# Tuning an antibody against an excisionase-like protein

Our starting design is an antibody Fv that sits, mainly through its heavy-chain CDR-H3 loop, on an excisionase-like domain-containing protein from Burkholderiaceae. Nothing here has been made or tested: structures and binding effects alike are computed.

The target: MKIKLGDWLAREFQPPPAIRTARRWIKAGKIYPPAVKIGISYYVEEGAIFQGAIARPRLAERIPK

The starting design: VH: QVQLVQSGAEVKKPGSSVKVSCKASGGTFSNSAISWVRQAPGQGLEWMGWIFPYNGDTNYAQKFQGRVIITADESSNTAYMELNSLKSEDTAVYYCAKPNGASDPEVGVYLRRPLEIWGQGTMVTVSS VL: DIVLTQTPLSLPVSLGDQASISCRSSQSLELSNGISLLHWYLQKPGQSPKLLIYKASFRASGVPDRFSGSGSGTDFTLKISRVEAEDLGVYFCSQNLDVPRVTFGAGTKLELK

Numbering runs sequentially along each chain, with no antibody scheme. Heavy-chain A102, Y110 and R112 pair their backbones with target F50, Q14 and E12, respectively. Heavy-chain D104 hydrogen-bonds to target W25, while V109 and L111 rest against target F13. Heavy-chain R113 and light-chain K55 form salt bridges with target E12, and light-chain I35 and F58 cover target R11. This is our current lead as we begin.

Design 1. The heavy-chain Y110E/R113E variant is predicted to bind far less tightly than the current lead. No reliable pose emerges. Position 113 now offers a negative charge to its former salt-bridge partner, target E12, so repulsion is a likely contributor. We keep the lead.

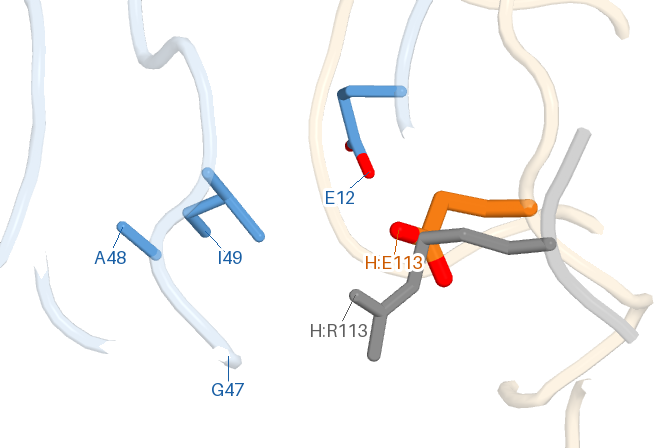
Heavy-chain R113E near target E12 and I49, with the old side chain gray, the new one orange and target residues blue. In every panel, a dashed line is a polar contact in that particular model; the description keeps to bonds found in a majority of the models.

Design 2. With heavy-chain A102G/S103G, the modelled interaction is undermined, and we move on without them. The backbone hydrogen bond from position 102 to target F50 survives, and G103 only grazes target F13 and F50, but the pose shifts. Added glycines may leave the loop too flexible.

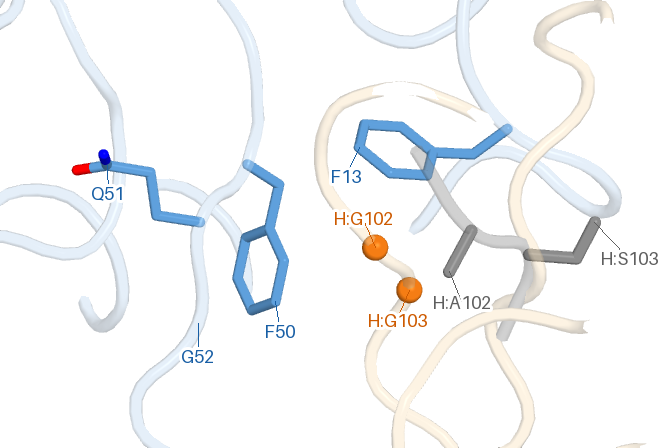
Heavy-chain A102G/S103G near target F13 and F50.

Design 3. Heavy-chain S103V with light-chain F58Y appears neutral in the prediction, so the lead stands. V103 settles against target F13, while Y58 keeps target E46 but leaves R11. Heavy-chain R113 and light-chain K55 gain polar contacts, but heavy-chain N100 and V109 lose packing. The gains and losses seem to cancel.

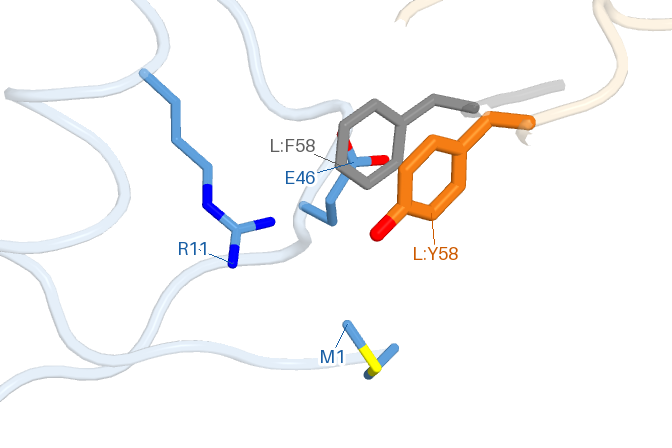
Light-chain F58Y near target R11 and E46.

Design 4. Heavy-chain S103K/D104E renders the binder far less sticky in the model, and we discard it. We have no trustworthy pose to inspect. D104 fits against target W25 and F50 in the lead; a longer acid may overshoot, or the neighboring lysine may interfere.

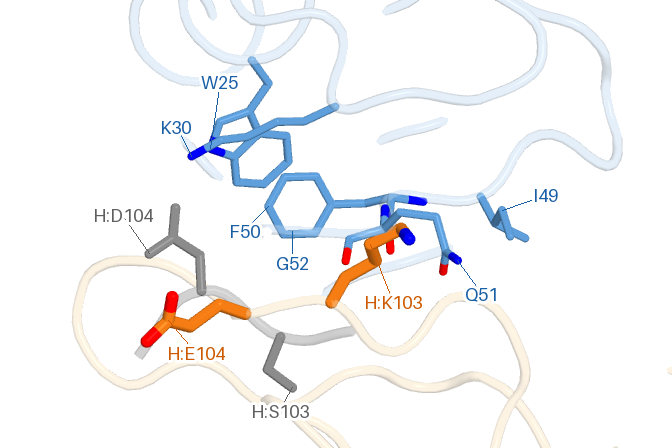
Heavy-chain S103K/D104E, laid onto the earlier pose, near target W25 and F50.

Design 5. The heavy-chain G101Y/R113K variant is expected to bind much less tightly than the current lead, which stays. Its placement is uncertain. Tyrosine may crowd the spot where glycine skims target I49 and F50, and lysine keeps the charge facing target E12 but lacks arginine's broad hydrogen-bonding tip.

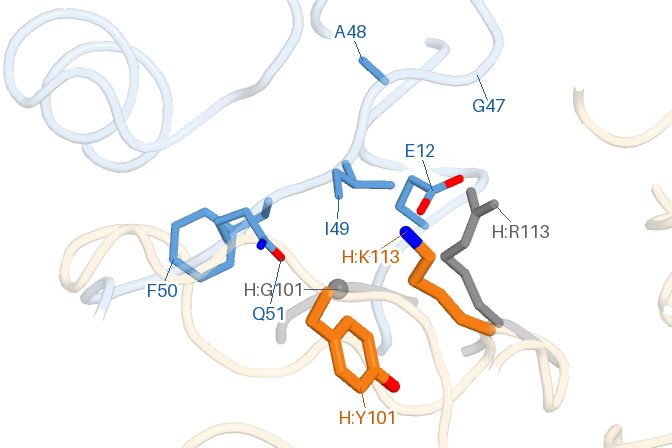
Heavy-chain G101Y/R113K, laid onto the earlier pose, near target E12, I49 and F50.

Design 6. With heavy-chain T28I/V109L, the predicted interaction is badly undermined, and neither mutation is kept. The model finds no dependable pose. T28 is peripheral, in CDR-H1, whereas V109 nestles among target F13, P17 and W25, so I suspect leucine is too large there.

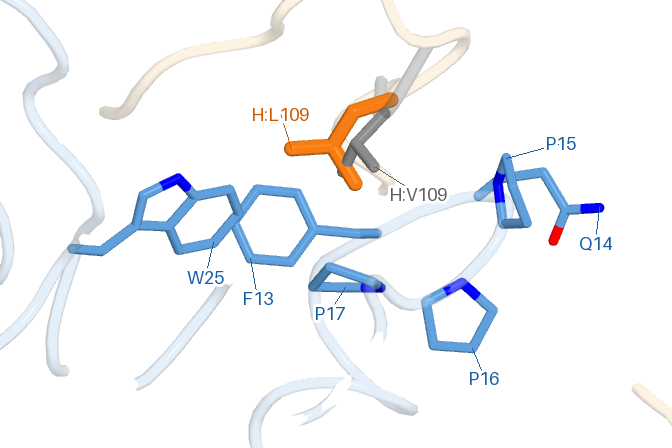
Heavy-chain V109L, laid onto the earlier pose, near target F13, P17 and W25.

Design 7. Heavy-chain Y110D/L111F appears to compromise predicted binding severely, so we leave it behind. Again the pose is unresolved. Aspartate could in principle retain the backbone bond to target Q14, but may disturb the loop's shape, and phenylalanine may crowd target F13.

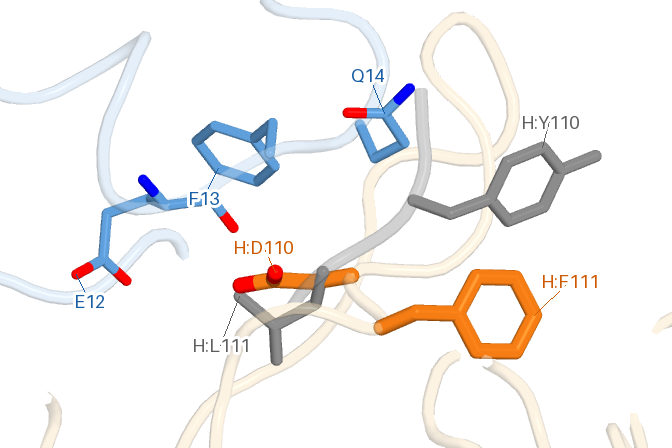
Heavy-chain Y110D/L111F, laid onto the earlier pose, near target F13 and Q14.

Design 8. Heavy-chain G101N/L111E makes the modelled binder much less sticky, and the lead holds. With no convincing pose, we can only infer why. Asparagine adds bulk beside target I49 and F50, while glutamate replaces a greasy contact on target F13 with an acid near E12.

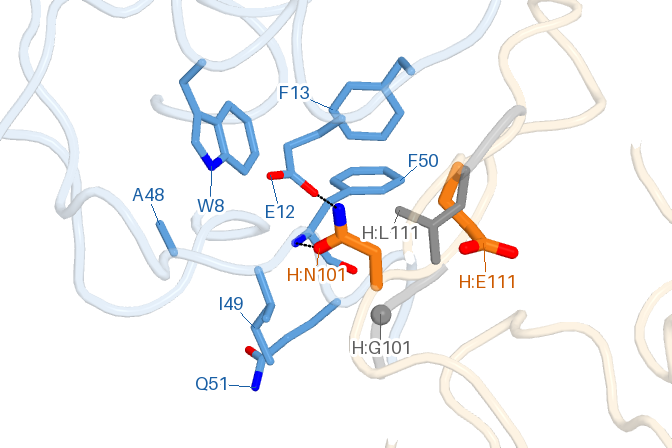
Heavy-chain G101N/L111E near target E12, F13, I49 and F50.

Design 9. The variant with heavy-chain R112Y and light-chain Y54A is predicted to bind less tightly, and is dropped. Y112 keeps the backbone bond to target E12 and still leans on Q14, but loses arginine's hydrogen bond to Q14. In the framework, A54 gives up tyrosine's faint contact with target E46 and G47. Either loss could matter.

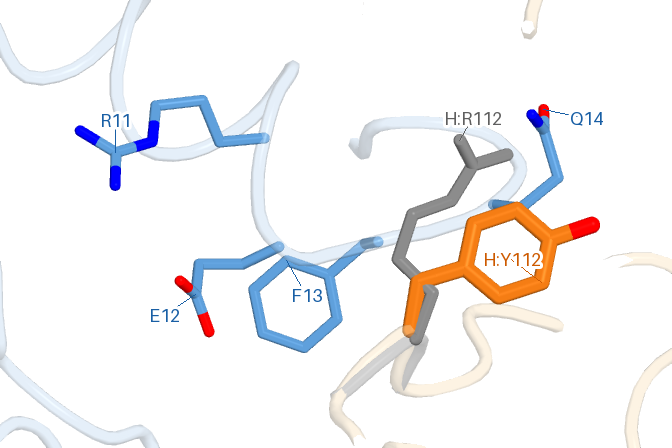
Heavy-chain R112Y near target E12 and Q14.

Design 10. With heavy-chain N31D/L111S, the computed interaction is reinforced, and this becomes the current lead. D31, in CDR-H1, begins to brush target Q51 through I54. S111 gives up leucine's packing against target F13, yet heavy-chain R112 gains a hydrogen bond to the F13 backbone. Perhaps the smaller residue lets the loop settle, though we cannot divide the credit.

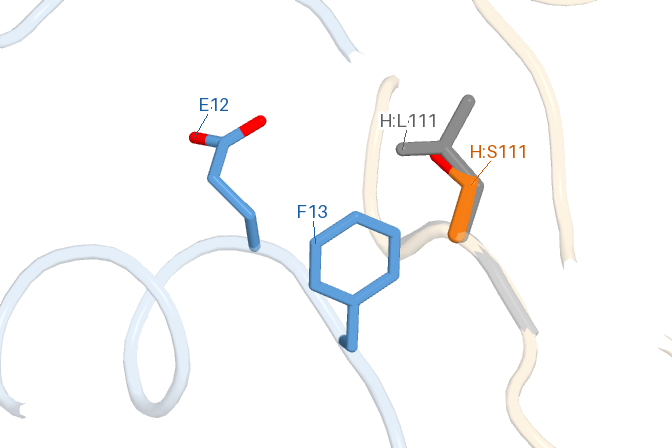
Heavy-chain L111S near target E12 and F13.

Design 11. Heavy-chain S103N/V109I appears to compromise binding heavily in the model, so the current lead remains. No credible pose is found. Isoleucine, like leucine earlier, may overfill valine's place against target F13 and P17, but asparagine beside target F50 could also be responsible.

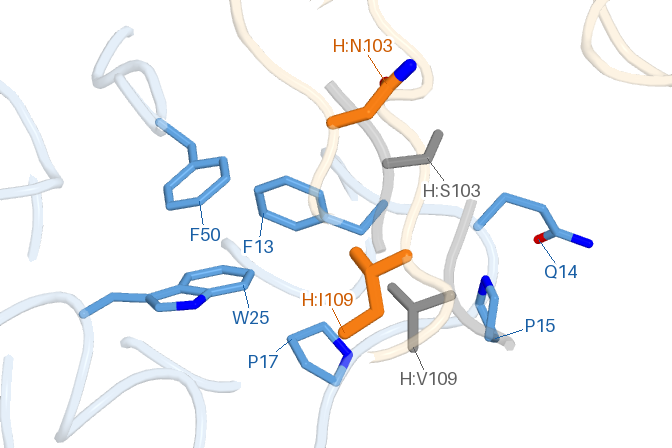
Heavy-chain S103N/V109I near target F13, P17 and F50.

Design 12. Heavy-chain N100Y/S103M renders the binder far less sticky by prediction, and we set it aside. The larger side chains only graze target I49 and F50, just as their predecessors do, and heavy-chain V107 even gains contact with target T21. These contacts don't explain the drop.

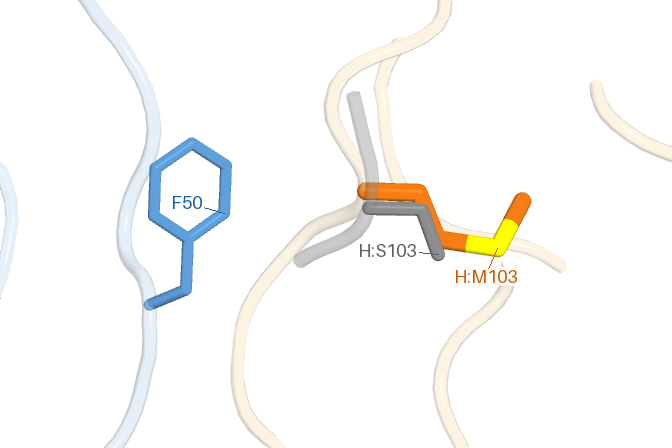
Heavy-chain S103M near target F50, with the old binder laid onto the new pose.

Design 13. The light-chain L37I/P100R variant is predicted to bind more tightly than the current lead, and replaces it. Both positions come into faint contact, I37 in CDR-L1 with target R11 and R100 in CDR-L3 with target Q14. Light-chain Y54 gains a hydrogen bond to target E46, light-chain K55 meets target R11, and heavy-chain A102 meets target Q51. The benefit may lie in how the neighbors settle.

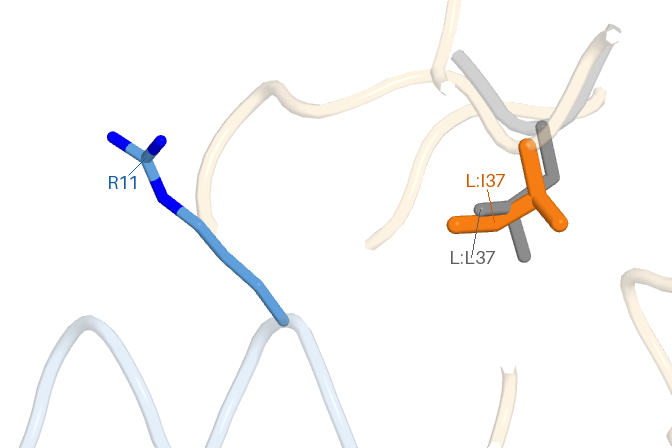
Light-chain L37I near target R11.

Design 14. With heavy-chain S32Y/F52I, the modelled interaction is reinforced, and we carry both forward. Y32 just reaches target Q51 and G52, while position 52, in CDR-H2, stays clear of the target. The recent light-chain Y54 and K55 gains disappear, so the contacts offer little explanation.

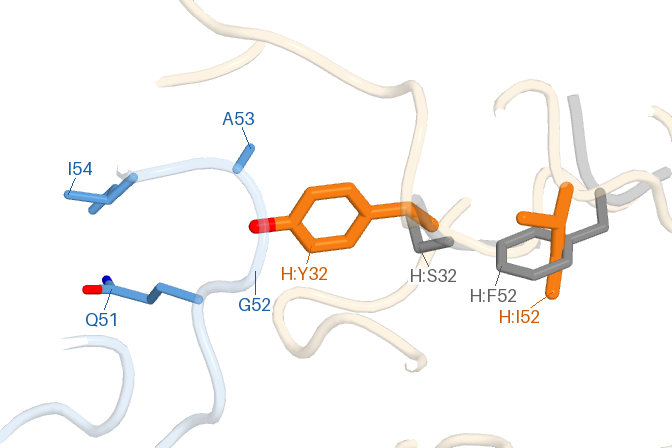
Heavy-chain S32Y/F52I with target Q51 and G52.

Design 15. Heavy-chain D31L/D104E appears to compromise predicted binding sharply, and is rejected. In the current lead, D31 lies against target G52 and hydrogen-bonds to the A53 backbone; leucine does neither. E104 loses target W25 and only skims F50, and heavy-chain V109 also leaves W25. Both aspartates seem well fitted to their sites.

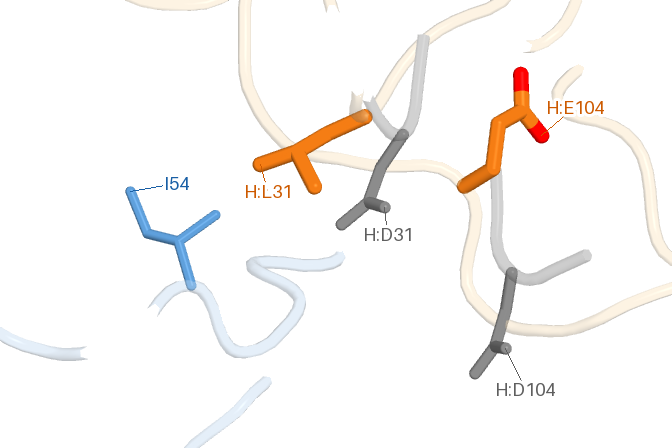
Heavy-chain D31L/D104E with target I54, the old binder laid onto the new pose.

Design 16. Heavy-chain G108N with light-chain L31D leaves the modelled binder far less sticky, so we keep the lead. N108 grazes target Q14 and P15 as glycine does, and light-chain D31 loses touch with target R11. Heavy-chain R112 loses its hydrogen bond to target F13, and light-chain D98 loses its bond to target Q14, suggesting a disturbed fit along this loop.

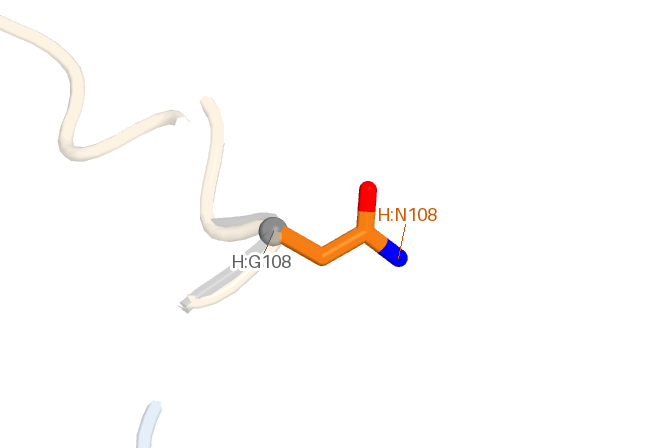
A close-up of heavy-chain G108N.

Design 17. The variant with heavy-chain G101E and light-chain D98Y is expected to bind far less tightly, and the lead is unchanged. No reliable pose emerges. Glutamate brings bulk and charge beside hydrophobic target I49 and F50, while tyrosine removes the aspartate that hydrogen-bonds to target Q14.

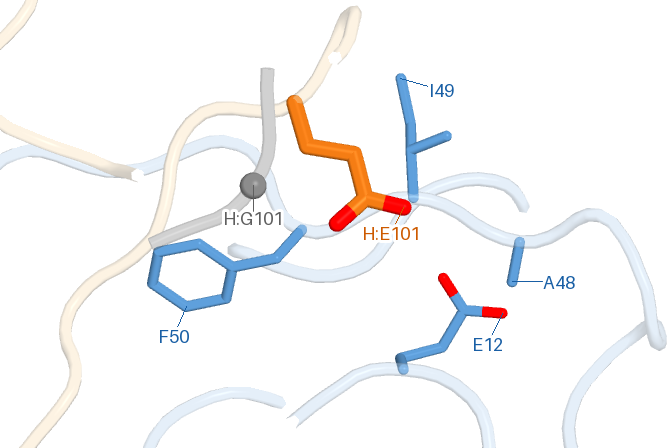
Heavy-chain G101E near target E12, I49 and F50.

Our best is therefore design 14, carrying heavy-chain N31D/S32Y/F52I/L111S and light-chain L37I/P100R. It is predicted to bind far better than the start, with a confidently modelled interface.

The final design: VH: QVQLVQSGAEVKKPGSSVKVSCKASGGTFSDYAISWVRQAPGQGLEWMGWIIPYNGDTNYAQKFQGRVIITADESSNTAYMELNSLKSEDTAVYYCAKPNGASDPEVGVYSRRPLEIWGQGTMVTVSS VL: DIVLTQTPLSLPVSLGDQASISCRSSQSLELSNGISILHWYLQKPGQSPKLLIYKASFRASGVPDRFSGSGSGTDFTLKISRVEAEDLGVYFCSQNLDVRRVTFGAGTKLELK

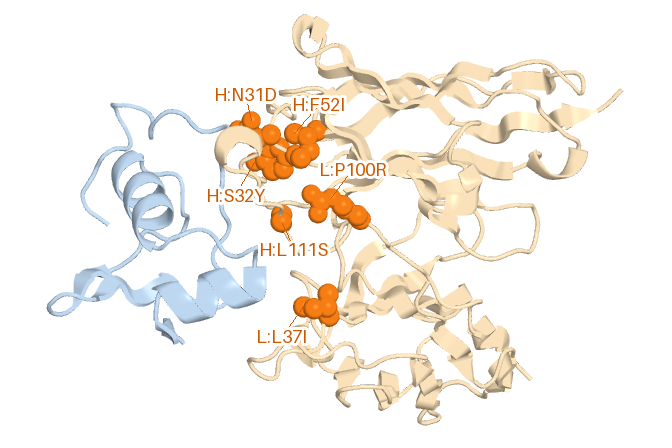
The final complex, with the target pale blue, the binder pale orange and side chains that differ from the start as orange spheres.

So what does this target want? Every mutation comes paired, so single-position preferences are inferences. The predictions favor a CDR-H3 that pairs its backbone with target E12, Q14 and F50, through heavy-chain R112, Y110 and A102. They favor positive charge at target E12, from heavy-chain R113 and light-chain K55, and hydrogen bonds to the F13–Q14 stretch, from heavy-chain R112 and light-chain D98 and V99. Heavy-chain 104 and 31 suit short acids, facing target W25 and the A53 backbone. Heavy-chain 109 suits a compact valine among target F13, P17 and W25, while hydrophobic light-chain I35 and F58 cover target R11 and E46.

In the heavy chain, the predictions favor glycine at 101 and 108 and a small serine at 111. They argue against acids at 110, 111 or 113, a longer acid at 104, anything larger than valine at 109, long side chains at 103, and paired glycines at 102 and 103.